# An antibody Fv against an archaeal retroviral-like aspartic protease

The starting design was an antibody Fv that sat with loops from both its heavy chain (HC) and light chain (LC) against a retroviral-like aspartic protease from Archaea. All structures were computed, and every verdict on binding came from a prediction of the interface, not a measurement.

Target: MGIIKEKIEIIGMRKSKRISALFDSGAYRNYIRKKFEDGDRTEDIGFHVFEGTHRAILANGDIAMGERVRFKEVRIKERCVNEPSFVIMENLIEDVIIGVELMQKLGVTLDIPNEKICIRSITHD

Starting design: VH: QVQLVQSGAEVKKPGSSVKVSCKASGGTSNNYIMSWVRQAPGQGLEYLGEVLLPNGLTNYNKKFKGRVTITADKSTSTAYMELSSLRSEDTAVYYCARSPSYGNPPASHGEYWGQGTMVTVSS VL: DVVMTQSPLSLPVTLGQPASISCRSSQSVDDIYGKSVVNWFQQRPGQSPRRLIYKISNRDSGVPDRFSGSGSGTDFTLKISRVEAEDVGVYYCMQSTESTDTFGQGTKLEIK

Numbering is sequential along each chain, not by an antibody scheme. Binder residues carry HC or LC, and unprefixed residues belong to the target.

HC Ile33, HC Glu50, HC Leu52 and HC Leu57 gathered around Met65, while HC Tyr102 lay against Leu58, Met89 and Leu92. Arg55 formed salt bridges with HC Glu50 and LC Asp101 and hydrogen bonds with the backbones of LC Thr97 and LC Thr100. Elsewhere, LC Glu98 engaged Arg29 and His54, and LC Lys55 bonded to the backbone of Asn60.

## CDR-L1 and the residues around Arg55

Trial 1 made the change LC Y33A, and the modelled interface improved. The tyrosine, in CDR-L1, had hydrogen-bonded to the Ser25 backbone and rested on Val100, whereas alanine only grazed Gly26, Ala27 and Tyr28. Accommodating the rigid ring may have cost more than its contacts returned. This variant became the best design so far.

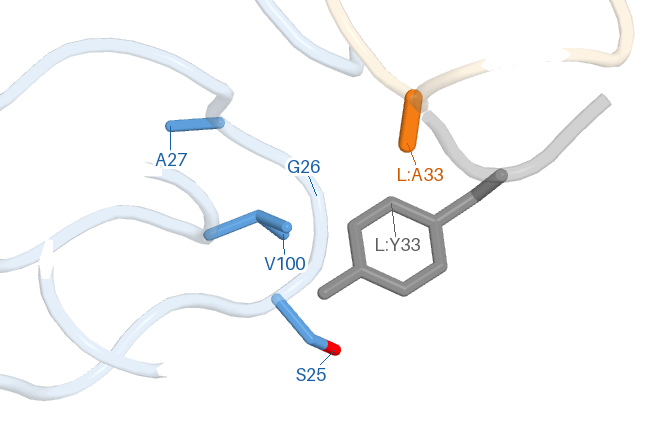
LC Y33A with the old side chain in gray, the new one in orange, and target residues Ser25, Gly26, Ala27 and Val100 in blue. In every panel, a dashed line is a polar contact in that particular model; the text goes by what most predictions agree on, which may be fewer bonds.

Trial 2, LC G34S + LC D101G, came out far behind in the prediction. LC Gly34 had lightly touched Gly26, Tyr28 and Ile57, and LC Asp101 in CDR-L3 had paired with Arg55. The variant could not be placed reliably on the target. Losing that salt bridge is a plausible cause, although the two changes were not separated.

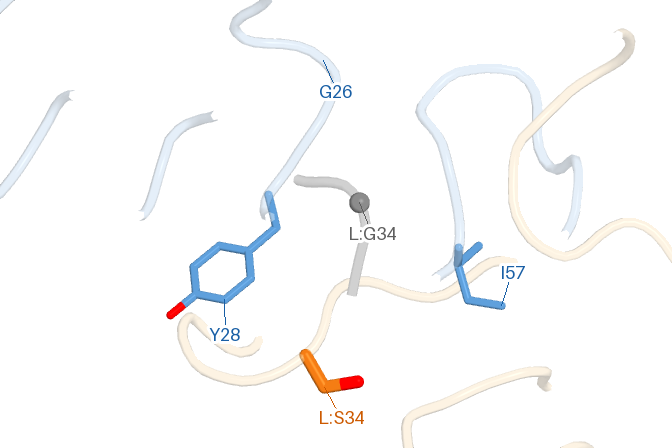
LC G34S near Gly26, Tyr28 and Ile57, with the variant laid onto the earlier design's pose.

With LC K35P in trial 3, predicted affinity decreased sharply. The lysine had leaned on Tyr28, but the proline met Ile57, the pose shifted, and HC Leu57 lost its contact with Thr53. Proline restricts the backbone, so in this setting it may have reshaped CDR-L1 enough to disturb the seating of both chains.

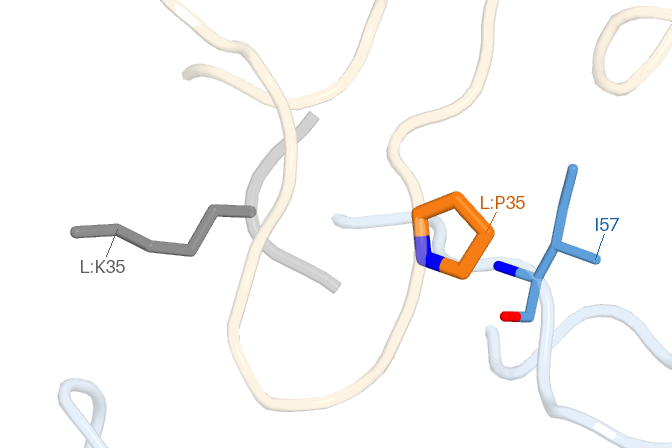
LC K35P beside Ile57, with the old binder laid onto the new pose.

Trial 4 combined HC E50W + HC H109R, and the modelled interface deteriorated severely. HC Glu50 in CDR-H2 had bridged to Arg55 and touched Met65, while HC His109 in CDR-H3 had only skimmed Asp62. No dependable pose emerged. A bulky, uncharged indole would be expected to suit the arginine less well than a carboxylate, though the other change may have contributed.

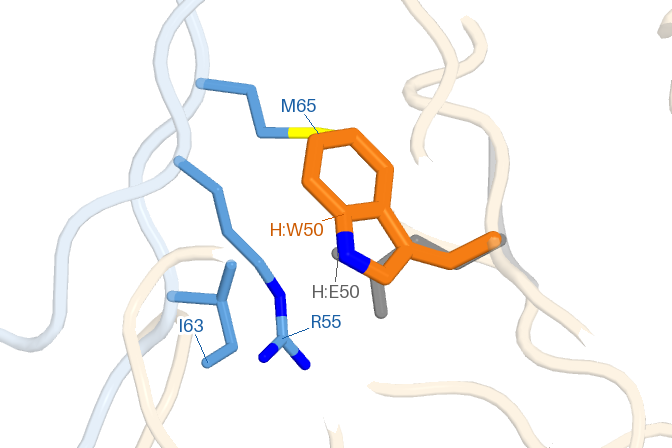
HC E50W among Arg55, Ile63 and Met65, with the variant superimposed on the earlier pose.

In trial 5, HC E50V + LC I32L came out behind in the prediction. Valine kept the Met65 contact but gave up the Arg55 salt bridge, and the leucine in CDR-L1 lost the isoleucine's faint touch on Val100. HC Tyr47 picked up a hydrogen bond to Arg55, while LC Lys35 came close to the similarly charged Arg29. A neutral hydrogen bond may have been a poor substitute for the charge pair, but neither change was tested alone.

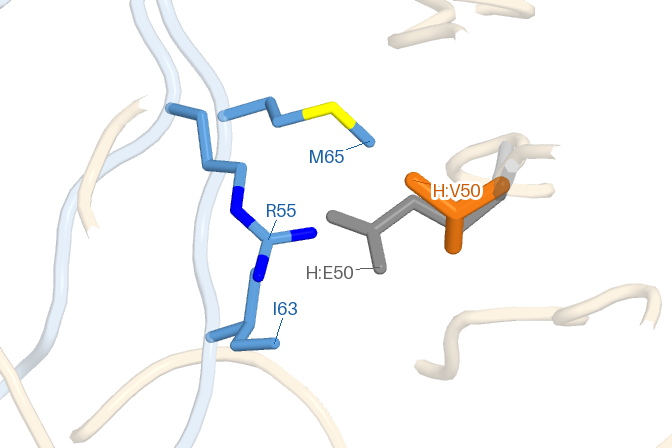
HC E50V with Arg55, Ile63 and Met65.

Trial 6 introduced HC L52I + LC T100N, and predicted affinity decreased greatly. HC Leu52 had lain against Met65, and LC Thr100 had offered its backbone to Arg55. The model found no trustworthy placement for the variant. Both changes alter branching next to the backbone, which can affect loop shape, but the contacts did not explain so large a loss.

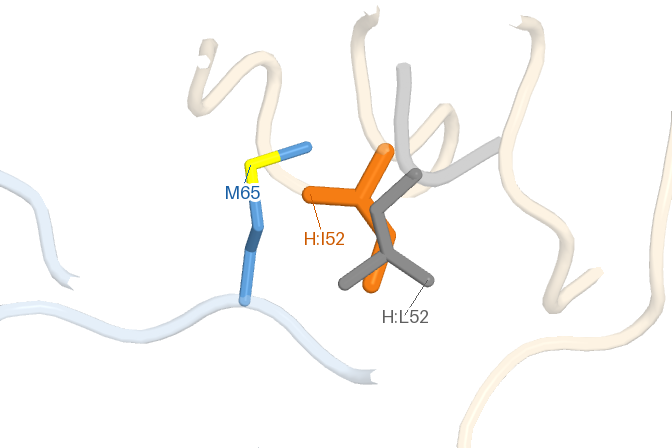
HC L52I next to Met65.

## CDR-L1 and the stretch from Arg55 to Met65

LC A33K, in trial 7, left predicted affinity about the same. Where alanine had only brushed the loop from Gly26 to Tyr28, the longer lysine lay against Tyr28. There appeared to be room for a flexible side chain but little reward for it, and alanine stayed.

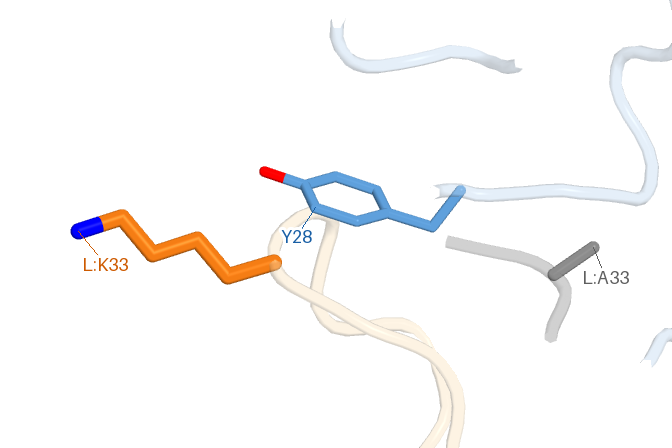
LC A33K beside Tyr28, with the old binder laid onto the new pose.

Trial 8, LC S36M, came out level in the prediction and was not kept. Serine had just reached Ile57, and methionine found no lasting partner, although HC Tyr102 gained a contact with Asn91. A larger hydrophobic side chain presumably offered little without a surface to cover.

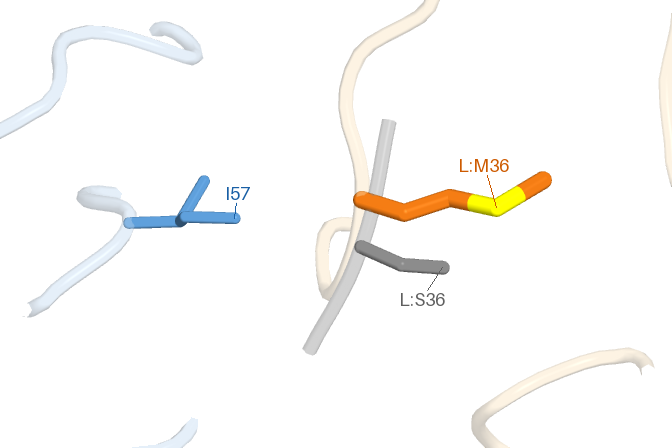
LC S36M near Ile57.

Under HC I33V + LC T97Y in trial 9, the modelled interface deteriorated markedly. The valine in CDR-H1 retained the Ile63 contact and also reached Met65. The tyrosine made no stable contact, and the backbone bond from that position to Arg55 disappeared. HC Asn59 lost its packing against Arg55, LC Thr100 its bond to Arg55, and LC Glu98 its bond to His54. New contacts from HC Thr58 to Thr53 and HC Tyr102 to Ala64 did not compensate. The pattern suggests a disrupted Arg55 site, without proving which change caused it.

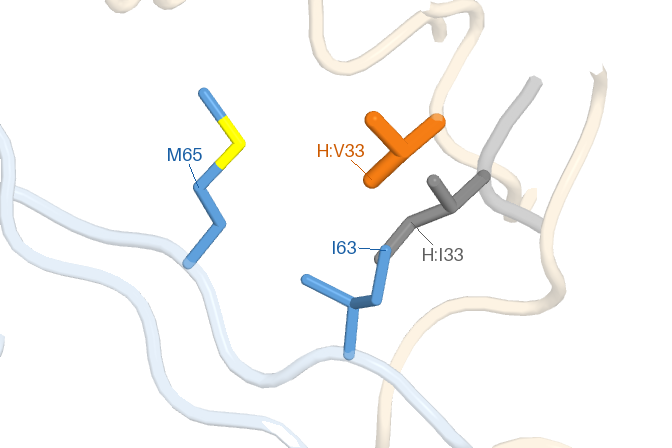
HC I33V with Ile63 and Met65.

Trial 10 paired HC S101E + LC G34T, and predicted affinity held steady. HC Ser101 had bonded to the Ile63 backbone and LC Gly34 had made glancing contacts, but neither replacement engaged the target consistently. HC Tyr102 left Leu58 and Leu92, while HC Leu57 reached Glu67 and LC Ala33 settled on Tyr28. Gains and losses may have cancelled, and the pair was not retained.

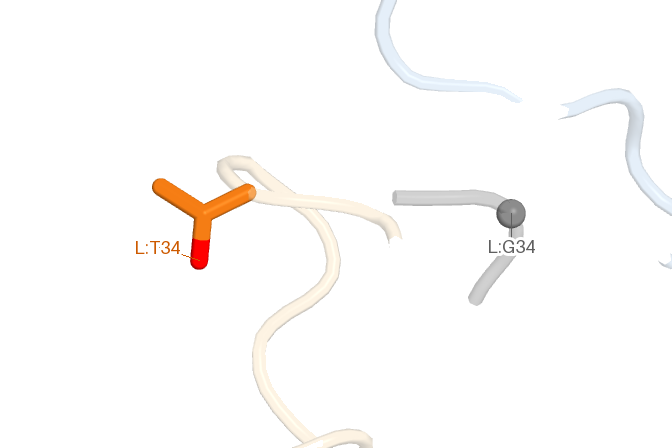
LC G34T, with the old binder laid onto the new pose and no target residue close enough to draw.

Trial 11 tested LC K55L, which came out far behind in the prediction. In the best design so far, this CDR-L2 lysine donated a hydrogen bond to the Ala59 backbone and rested against Asn60. With leucine, no reliable pose was obtained. Leucine is shorter and has no side-chain donor, so this polar turn of the target probably depended on the lysine's reach and amino group.

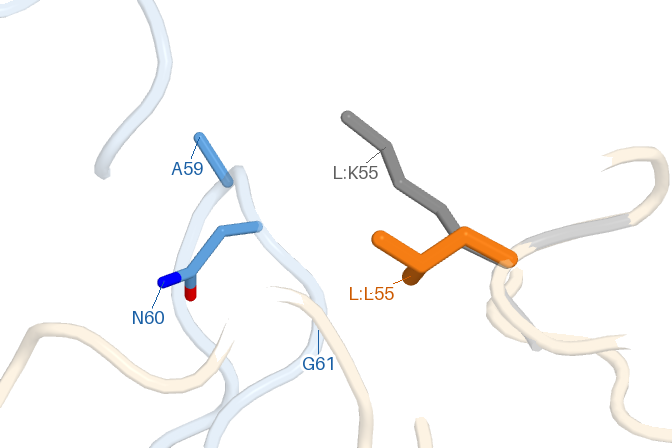
LC K55L by Ala59, Asn60 and Gly61, with the variant placed on the earlier design's pose.

After LC A33E in trial 12, the modelled interface was essentially no better or worse. Glutamate replaced alanine's light touches with packing on Tyr28 and a salt bridge to Arg29, and HC Tyr102 reached Asn91. The new charge pair may only have repaid the cost of shedding water. Alanine remained, having matched both a positive and a negative replacement.

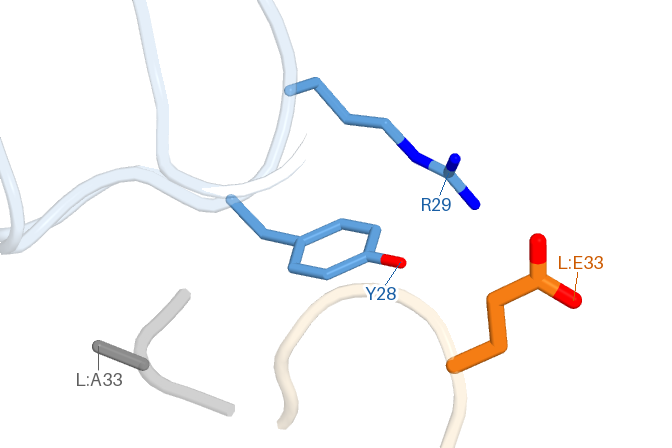
LC A33E with Tyr28 and Arg29, the old binder superimposed on the new pose.

Trial 13, LC T100Q, drew level with the best design so far in the prediction and was not adopted. Glutamine made the same backbone hydrogen bond to Arg55 as threonine. Because the main chain supplied the bond, the side chain could apparently vary as long as the loop held its shape.

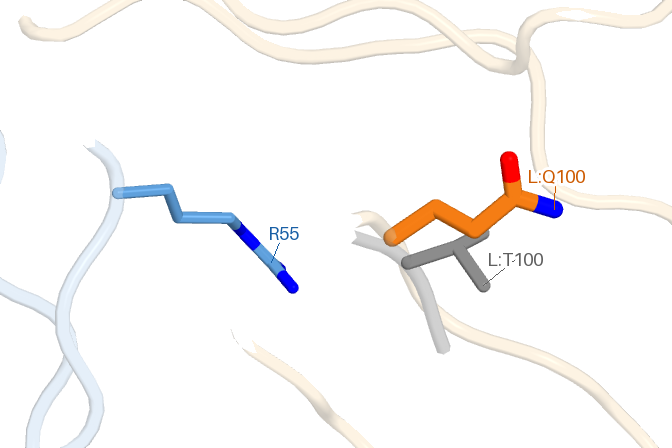
LC T100Q beside Arg55.

## CDR-H3 and the patch around Ile63

Trial 14 made the change HC Y102N, with little effect on predicted affinity. The tyrosine had covered a hydrophobic patch of Leu58, Met89, Leu92 and Ile97. Asparagine instead followed the neighboring strand, pairing backbone to backbone with Ile63, touching Ala64 and bonding to the Met65 backbone. Polar contacts seemed able to stand in for aromatic packing here, but tyrosine was retained.

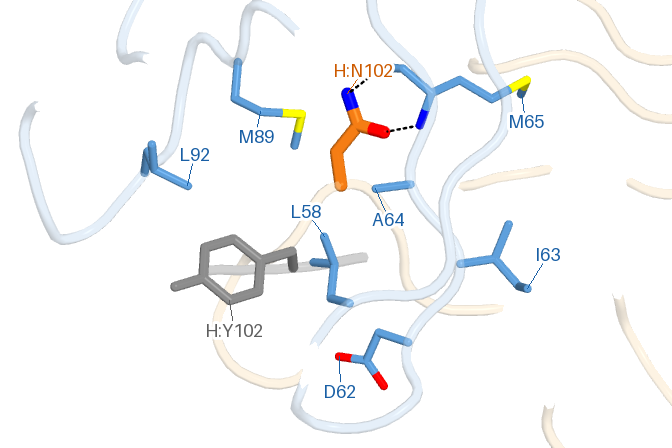
HC Y102N amid Leu58, Asp62, Ile63, Ala64, Met65, Met89 and Leu92.

In trial 15, HC H109Y came out about even in the prediction. Histidine's marginal contact with Asp62 gave way to no persistent contact, and LC Lys35 approached the positive charge of Arg29. The position appeared to contribute little directly, and histidine stayed.

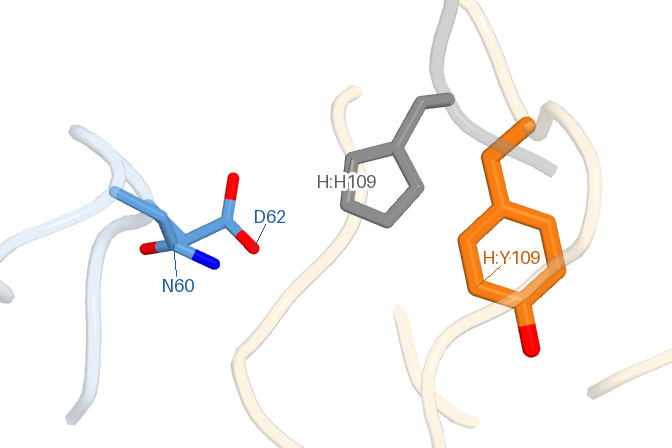
HC H109Y near Asn60 and Asp62.

## The CDR-H2 and CDR-L1 edges

With HC P54I in trial 16, predicted affinity increased. The proline in CDR-H2 had grazed Asn91, and isoleucine lightly touched both Glu90 and Asn91. The clearer differences lay nearby, where HC Asn55 gained a hydrogen bond to the Met65 backbone and HC Tyr102 met Asp62. Removing the proline's constraint may have let the loop settle against the target strand. The change was carried forward alongside LC Y33A.

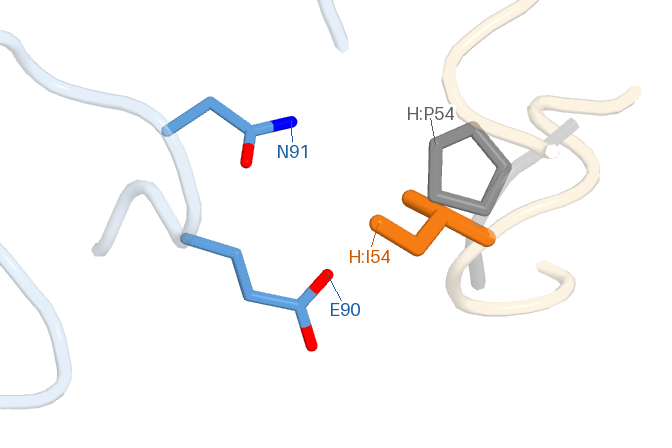
HC P54I beside Glu90 and Asn91.

Trial 17 added LC G34H + LC K35P, and the modelled interface improved. Neither glycine nor histidine held a consistent target contact, and proline lay on Ile57, as the lysine by then did. Elsewhere, LC Ile32 gained packing on Gly26 and HC Tyr102 on Asn91, suggesting an indirect effect through loop shape. LC K35P alone had come out far behind in trial 3, so its effect apparently depended on the neighboring histidine, on HC P54I, or on both. The pair was kept.

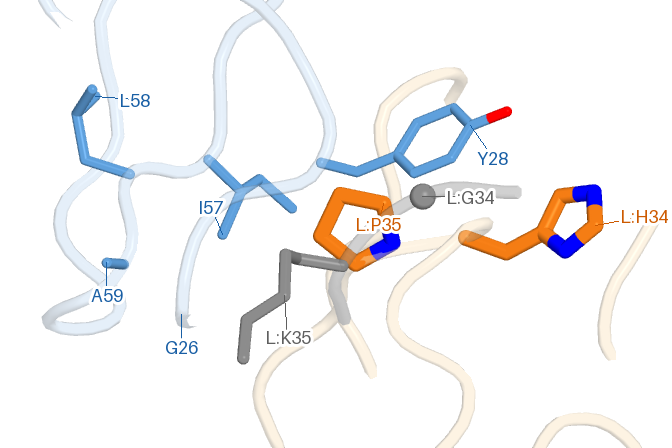
LC G34H + LC K35P with Gly26, Tyr28, Ile57, Leu58 and Ala59.

## The whole interface

The best design overall carried HC P54I + LC Y33A + LC G34H + LC K35P. It came out far ahead of the start in the prediction, with a confidently modelled interface.

Final design: VH: QVQLVQSGAEVKKPGSSVKVSCKASGGTSNNYIMSWVRQAPGQGLEYLGEVLLINGLTNYNKKFKGRVTITADKSTSTAYMELSSLRSEDTAVYYCARSPSYGNPPASHGEYWGQGTMVTVSS VL: DVVMTQSPLSLPVTLGQPASISCRSSQSVDDIAHPSVVNWFQQRPGQSPRRLIYKISNRDSGVPDRFSGSGSGTDFTLKISRVEAEDVGVYYCMQSTESTDTFGQGTKLEIK

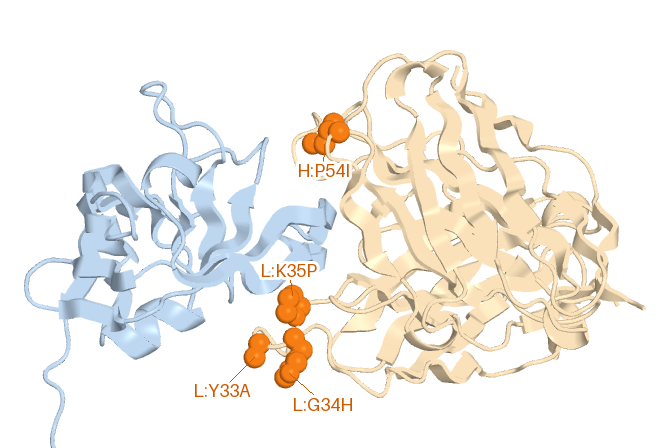
The whole final complex, with the target in pale blue, the binder in pale orange and side chains that differ from the start as orange spheres.

The predictions favored a binder that surrounded Arg55 with acidic side chains at HC 50 and LC 101 and backbone hydrogen bonds from LC 97 and LC 100. Every variant that removed one of those acids or put tyrosine at LC 97 fell behind, although each carried a second change. Lysine at LC 55 had more direct support, and in the final model it bonded to the Asn60 backbone and bridged to Asp62. Aliphatic side chains at HC 33, HC 52 and HC 57 covered the strand around Ile63 and Met65, while LC Glu98, which was never varied, held Arg29 and His54.

The predicted gains came around this core: isoleucine in place of proline at HC 54, and alanine in place of tyrosine at LC 33, where lysine and glutamate did about as well. HC 102 accepted either tyrosine's packing or asparagine's hydrogen bonding. The predictions argued against stripping charge from the Arg55 site, crowding it with aromatic rings, or making LC 55 hydrophobic. They also disfavored the seemingly mild pair HC L52I + LC T100N, and supported proline at LC 35 only in the company of LC His34 and HC Ile54.